Side-chain replacements in a minibinder against a Methylosinus MerR-type protein

The starting design is a 94-residue helical minibinder that lays its second and third helices against the target, an HTH merR-type domain-containing protein from Methylosinus. All structures and effects on binding here come from computation, and none has been measured.

Target: MCLKEDRMTDQSETFPPRVICRVLDIPQGTLATWADRGYFANFDAAFAERGKARLFSRKDVLALALIKCASTYGVLTSEISSFAPMAAEAVLHYGPNIRELIIRQYEGESSATSIRYNDDVMADPPEADAVVTISLNLTHIFNKAMKALDQEVANRAASIKMETRLEEVDPTLTSISRVFKG

Starting binder: MAMKEVKEIVDKYIDSESEQGIFAMFMAVSIFAAIEKGKSREAARKLGRRFARENAKNMSELSEEQVEEIIEEIIELAEEYVRRERRKRRRRRR

This is the structural model for those sequences.
């Protein structure tokens, strides 16, 4: 947390759905279904005006990567969506120390979801009625998503630079500008 | 889910963004989710106590009394939230 004013990260960056779908390989219909079902309630992008694109933060992108991965391997989207933004935020603040998201299901009861730090000694063995434990590799999931997002940002910056250069050398635009000013 | 209110409850006892506060937040959200799914208060208490036992090292800054207080406050919040959401759905269908 002490690094919030840190150096080079633009924490106001947001991304529209088409970028999310490209970066995370999520079908647009799937993302729309998740929105309709209210799975973004705990996201920075929780609210979107009718007719306007929902804009996702970097934290939201990580949360979506976790949701996609968990859903692909059989965790209910409704269950993981409650925890995904919180897991993403935790990793953004304590990344070197956080490695896994743990979902533990007890026989006949609700599941519990927690994180595991890298330096955790094995907790006490699961209680005898723990029938399923699922471990999600946050390090891999988030590193893959962050790399893809960083590449997208770099590609966009390069495209903007090229467009600016083309406008600067276009004599038609220069001529039109002089006429309006004169 | 009422994440802002969950965070406010946890913050009364521990910095919710601290290393140990993050565990308190995961406990709280797990309890809230259980109530949202229709589990009883007793089941939610059992879940919270289990969470605290399994994560005792990472929740050592909270006393047993503070853990119990968080559990009870989150249950109350979640029950109120469920009642409000059911009322909203009935109104919209009309």
């Amino acid at each position: 947390m002490c690094l919030k004013e840190d150096r080079m990260t633009d924490q106001s960056e947001t991304f529209p759905p088409r970028v999310i779908c490209r970066v995370l390989d999520i079908p647009q219909g799937t993302l729309a279904t998740w929105a309709d079902r209210g799975y973004f309630a705990n996201f920075d992008a929780a609210f979107a005006e009718r007719g306007k694109a929902r804009l996702f933060s970097r934290k939201d992108v990580l949360a979506l990567a976790l949701i996609k991965c968990a859903s692909t391997y059989g965790v209910l989207t409704s269950e993981i969506s409650s925890f995904a933004p919180m897991a993403a935020e935790a990793v953004l603040h304590y990344g070197p120390n956080i490695r896994e998201l743990i979902i533990r299901q007890y026989e006949g009861e609700s599941s519990a979801t927690s994180i595991r730090y890298n330096d955790d000694v094995m907790a006490d063995p699961p209680e005898a009625d723990a029938v399923v434990t699922i471990s999600l590799n946050l390090t891999h999931i988030f590193n893959k998503a962050m790399k893809a997002l960083d590449q997208e940002v770099a590609n966009r910056a390069a495209s903007i630079k090229m467009e600016t250069r083309l406008e600067e050398v276009d004599p038609t635009l220069t001529s039109i500008s002089r006429v309006f000013k004169g | 889910m009422a994440m802002k209110e969950v965070k406010e409850i946890v913050d009364k006892y521990i910095d919710s963004e601290s290393e140990q506060g993050i565990f308190a937040m995961f406990m709280a959200v797990s309890i809230f989710a259980a109530i949202e799914k229709g589990k009883s208060r007793e089941a939610a208490r059992k879940l919270g106590r289990r969470f605290a036992r399994e994560n005792a090292k990472n929740m050592s800054e909270l006393s047993e009394e503070q853990v119990e207080e968080i559990i009870e406050e989150i249950i109350e919040l979640a029950e109120e939230y469920v009642r409000r959401e059911r009322r909203k759905r009935r109104r919209r269908r009309r």

The binder's helix 2 supplies the hydrophobic core, with Phe26 sitting among target Phe83, Met86, Ala87, Leu101 and the strand from Thr113 to Ile115. Helix 3 makes more polar contacts, including salt bridges from Arg50 to target Glu109 and Asp129, and from Glu54 to target Arg104. Each round makes replacements in the best binder so far, which I call the reference.

With Glu17Phe/Phe26Tyr in place, predicted binding is far weaker than for the reference. Phe17 keeps the backbone hydrogen bond to target Tyr94 and removes a negative charge near target Glu89, which looks harmless. Tyr26 stays in the pocket and hydrogen bonds to the backbone of target Ala87. I suspect the hydroxyl is costly to bury there even so, though the two replacements cannot be separated.

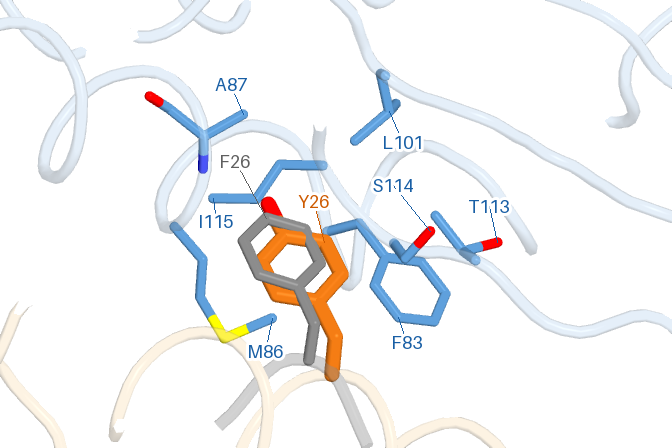
Phe26Tyr among target Phe83, Met86, Ala87 and Ile115, with the old side chain gray, the new one orange and the target's residues blue. These views use one predicted model apiece and draw its polar contacts as dashes; the text counts only contacts that most of the models share.

Modelled binding strength for Phe26Tyr/Arg50Pro is far lower than for the reference. No reliable pose emerges, so there are no new contacts to read. Besides putting a hydroxyl on the core ring, this pair removes the arginine that pairs with target Glu109 and Asp129, and proline probably disrupts helix 3.

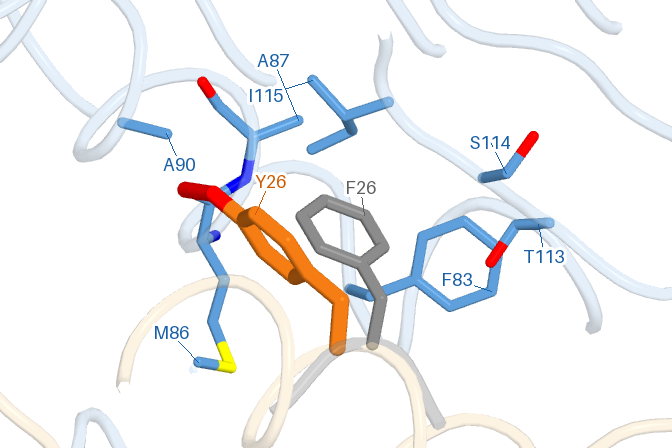
Phe26Tyr with target Phe83, Met86, Ala87, Ala90 and Ile115.

I'd call Arg50Ser/Glu54Asn a heavy loser for predicted binding. Again the binder has no dependable placement. Both original side chains form salt bridges and touch target Tyr106, and short, neutral substitutes presumably cannot do the same work. Arg50 is lost in both variants that fail to settle, which makes it a suspect.

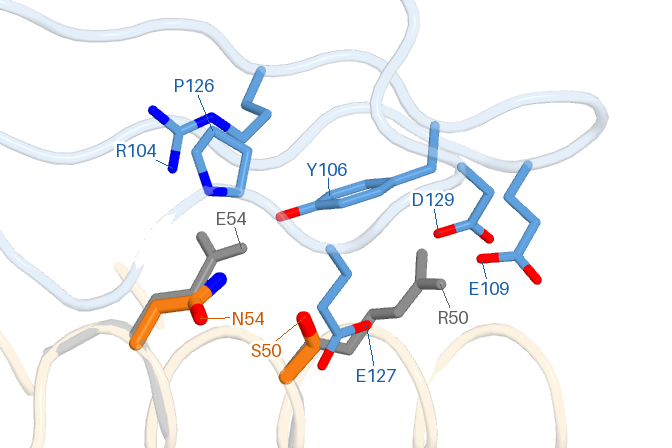
Arg50Ser/Glu54Asn laid onto the earlier design's pose, near target Arg104, Tyr106, Glu109 and Asp129.

Val29Ile/Phe51Leu comes out lower in predicted affinity than the reference. Ile29 still meets target Ser82 and Phe83 but loses Met86, while Leu51 shifts from target Ser114 to Ala112. Binder Ser30 also loses its hydrogen bond to the backbone of target Thr113. Both replacements stay hydrophobic, so shape is the likely problem.

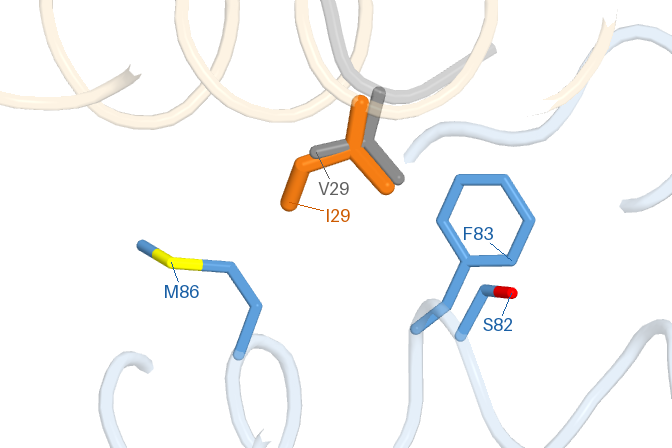
Val29Ile beside target Ser82, Phe83 and Met86.

With Phe23Tyr/Lys39His, binding is expected to be about the same as for the reference. Tyr23 lies against target Ile115 and Tyr117 just as phenylalanine does, so this site seems to have room for a hydroxyl. His39 turns a glancing loop contact into packing against target Glu109 and Ser110, without evident benefit. Neither is kept.

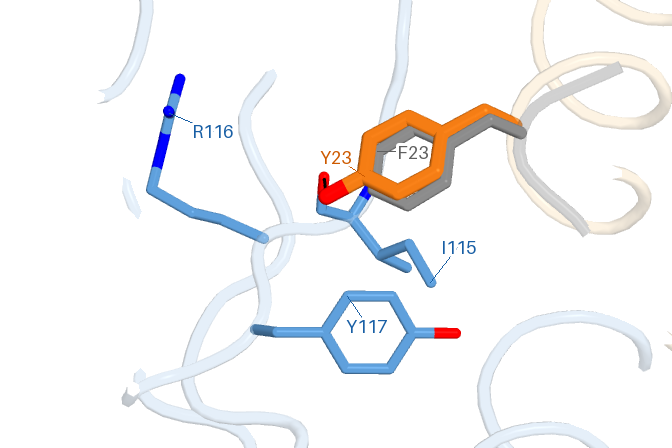
Phe23Tyr beside target Ile115, Arg116 and Tyr117.

Computed binding strength for Glu19Asp/Phe51Trp falls far below the reference. The shorter Asp19 gives up packing on target Tyr94 and a hydrogen bond to target Asn97, although it now rests on Tyr117. Trp51 adds packing and a hydrogen bond at target Thr113, but binder Glu54 ends up against the like-charged target Glu127. The bulkier ring may be nudging helix 3 out of position.

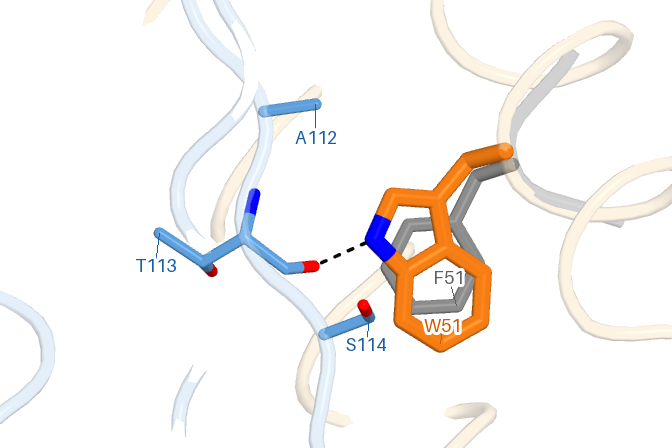
Phe51Trp against target Ala112, Thr113 and Ser114.

Glu19Leu/Ser30Glu is a loser for predicted binding. Leu19 lies against target Tyr94 and Tyr117 but cannot hydrogen bond to Asn97. Glu30 keeps the bond to the backbone of target Thr113 and reaches Phe83 and Ala112, placing a charge in nonpolar company, which may be costly. Binder Asn58 also loses its hydrogen bond to target Asp120.

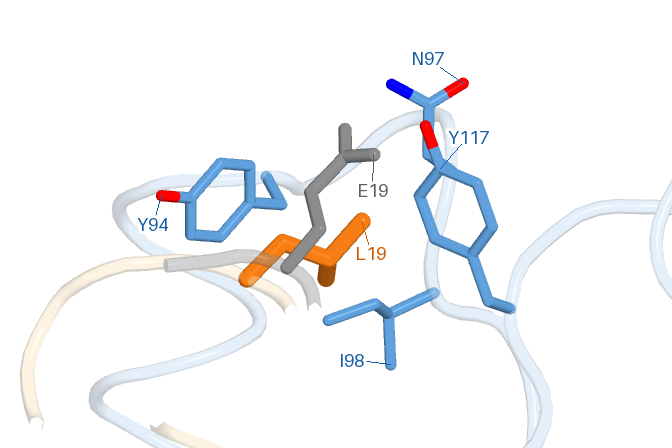
Glu19Leu near target Tyr94, Asn97, Ile98 and Tyr117.

For Ser30Asn/Asn58Arg, predicted affinity is higher than for the reference. Asn30 keeps the hydrogen bond to the backbone of target Thr113 and adds packing on Phe83 and Ala112, this time without a charge. Arg58 stays on target Tyr117 and trades a single hydrogen bond to Asp120 for salt bridges with both Asp119 and Asp120. Either could account for the gain, and both go into the new reference.

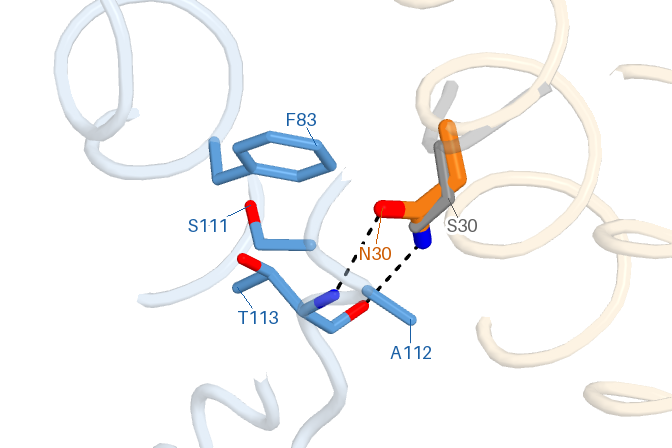
Ser30Asn with target Phe83, Ser111, Ala112 and Thr113.

With Phe26Tyr/Lys57Asp, modelled binding is much weaker than for the reference. Tyr26 stays in the pocket but no longer packs on target Ala87, and its hydroxyl finds no partner. Asp57 drops the salt bridge that Lys57 makes to target Asp120 in the reference. Tyr26 has now fared very badly alongside three different replacements, which strongly suggests that the pocket disfavors it.

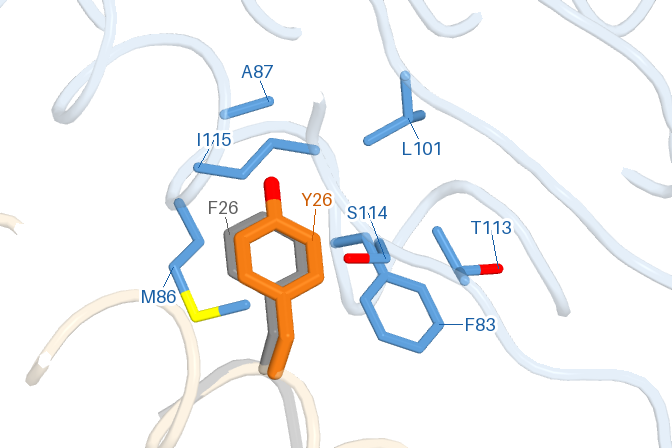
Phe26Tyr among target Phe83, Met86, Ala87, Leu101 and Ile115.

Binding strength for Lys37Ile/Phe51Arg is predicted to be lower than for the reference. Ile37 abandons a salt bridge with target Glu79 and only grazes Ser110. Arg51 leaves target Ser114 for Ala112 and brings a positive charge near target Arg104, a plausible source of repulsion. Binder Arg50 and Arg53 also lose their salt bridges to target Glu127.

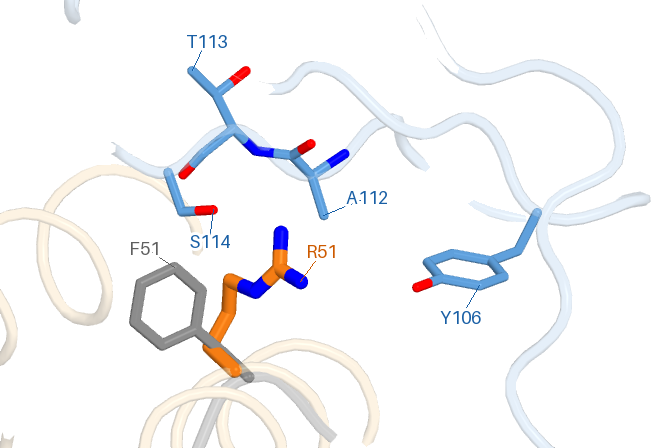
Phe51Arg near target Tyr106, Ala112, Thr113 and Ser114.

I'd call Ala33Lys/Asn55His a winner for predicted binding. Ala33 makes no lasting contact, whereas Lys33 stretches along target Glu79, Ser82 and Phe83, hydrogen bonding to Ser82 and the backbone of Ser78. His55 turns a faint contact with target Ser114 into a hydrogen bond. Both seem to put idle positions to work, and the pair is carried into the reference.

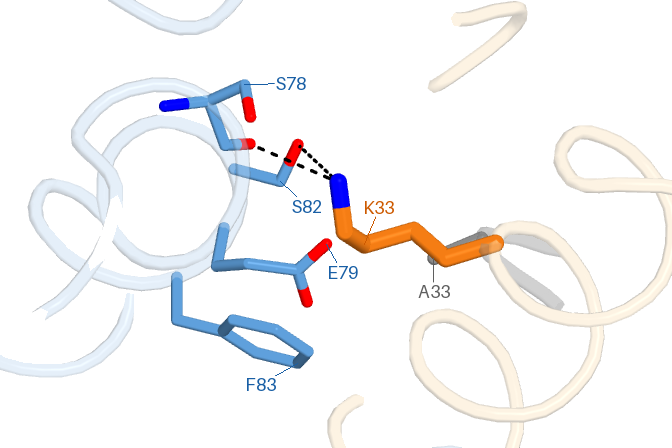
Ala33Lys with target Ser78, Glu79, Ser82 and Phe83.

Lys37Ala/Glu54Asp gives a computed affinity similar to the reference, which stays unchanged. Ala37 loses the salt bridge to target Glu79, and Asp54 only brushes target Arg104 and Tyr106, where glutamate makes a salt bridge and a hydrogen bond. These links apparently matter little here, which points further toward Arg50 in the earlier Arg50Ser/Glu54Asn result.

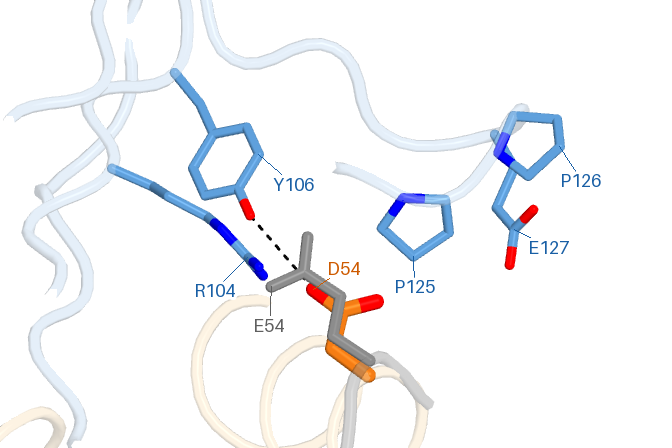
Glu54Asp near target Arg104, Tyr106, Pro126 and Glu127.

With Asn30His/Lys37Ile, expected binding is weaker than for the reference. His30 keeps all of asparagine's contacts and adds packing on target Thr113, while binder Leu47 loses target Ala112. Ile37 again gives up target Glu79, but so does the tolerated alanine. The contacts do not explain the drop well, and either the larger ring or the branched isoleucine may fit poorly.

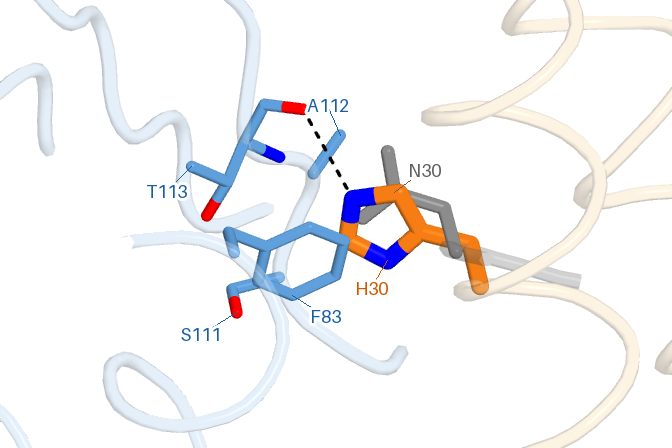
Asn30His with target Phe83, Ser111, Ala112 and Thr113.

Predicted binding strength for Ile22Glu/Lys33Gln is below the reference. Glu22 touches target Ala90 and Tyr94 as isoleucine does, but puts a charge on a largely nonpolar patch. Gln33 replaces lysine's packing and hydrogen bonds with one bond to the backbone of target Glu79, and binder Met25 loses target Met86. Helix 2 probably loses grip at both sites.

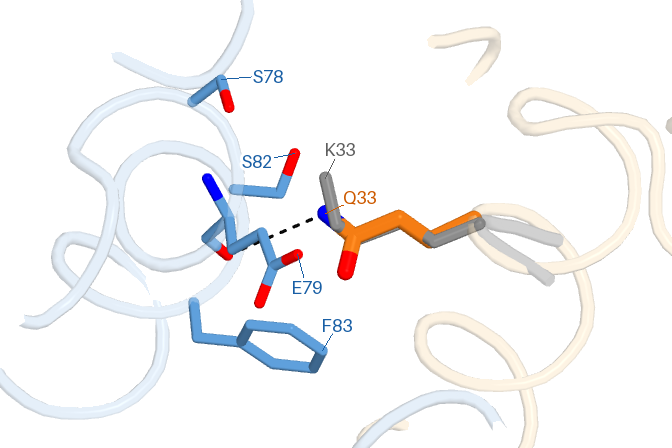
Lys33Gln beside target Ser78, Glu79, Ser82 and Phe83.

Phe26Leu/Arg58Tyr counts as a loser for modelled binding. Leu26 no longer reaches target Ala87 or Leu101, so it likely underfills the pocket. Tyr58 packs on target Tyr117 and hydrogen bonds to Asp120, but a neutral ring cannot replace the two salt bridges. Binder Lys33 also loses its bond to target Ser82.

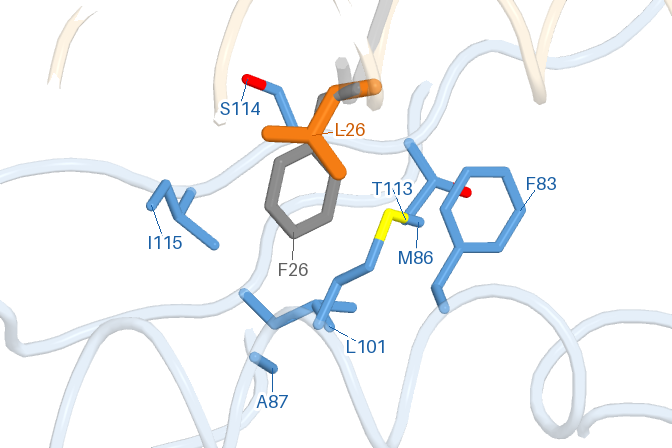
Phe26Leu among target Phe83, Met86, Ala87, Leu101 and Ile115.

For Lys46Leu/Arg53Leu, predicted affinity is level with the reference, and neither is adopted. Lys46 and Arg53 form salt bridges with target Glu109 and Glu127 respectively, whereas Leu46 hardly meets Glu109 and Leu53 makes no consistent contact. These bridges may be dispensable because binder Arg50 also contacts both glutamates.

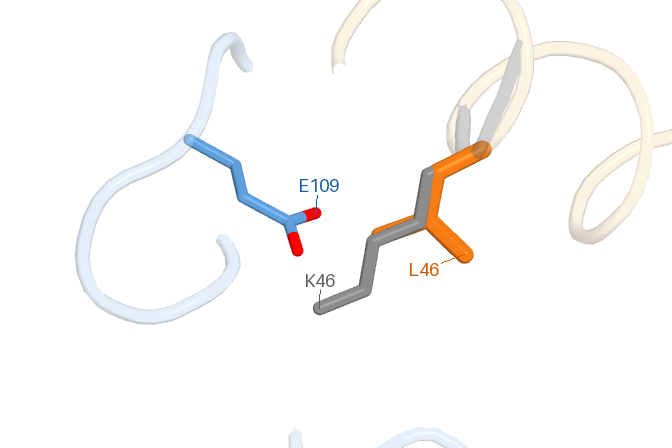
Lys46Leu beside target Glu109.

The best design overall is Ser30Asn/Ala33Lys/Asn55His/Asn58Arg, which has a confidently modelled interface and is predicted to bind more strongly than the start.

Final binder: MAMKEVKEIVDKYIDSESEQGIFAMFMAVNIFKAIEKGKSREAARKLGRRFAREHAKRMSELSEEQVEEIIEEIIELAEEYVRRERRKRRRRRR

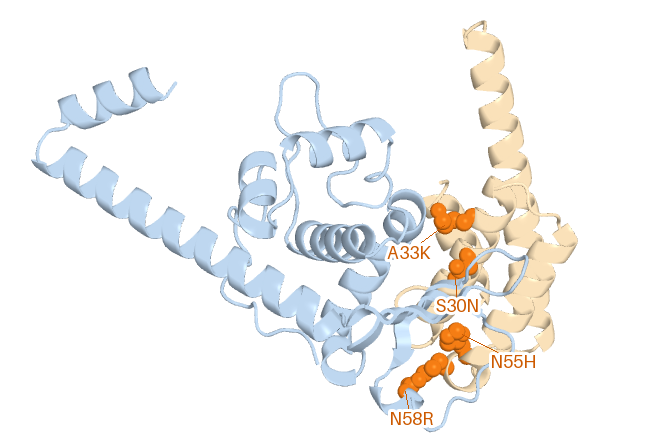
The final complex, with the target pale blue, the binder pale orange and the side chains that differ from the start as orange spheres.

Since every replacement comes with a partner, the credit for each position is an inference. The predictions favor a hydrophobic core on binder helix 2, with phenylalanine at 26 filling the pocket formed by target Phe83, Met86, Ala87, Leu101 and Ile115, supported by Ile22, Val29 and an aromatic ring at 23. Beside it they favor a compact, neutral hydrogen bonder such as Asn30 for the backbone of target Thr113, and a long, positive Lys33 reaching target Ser78 and Ser82.

On helix 3 they favor Arg50 facing target Glu109 and Glu127, Phe51 and His55 at target Ser114, and Arg58 against target Asp119 and Asp120. Glu19 in the binder's loop also seems worth keeping, while the salt bridges from binder positions 37, 46, 53 and 54 look more expendable. The predictions argue against tyrosine or leucine at 26, a negative charge at 22 or 30, isoleucine at 37, losing Arg50, and putting leucine, tryptophan or arginine at 51.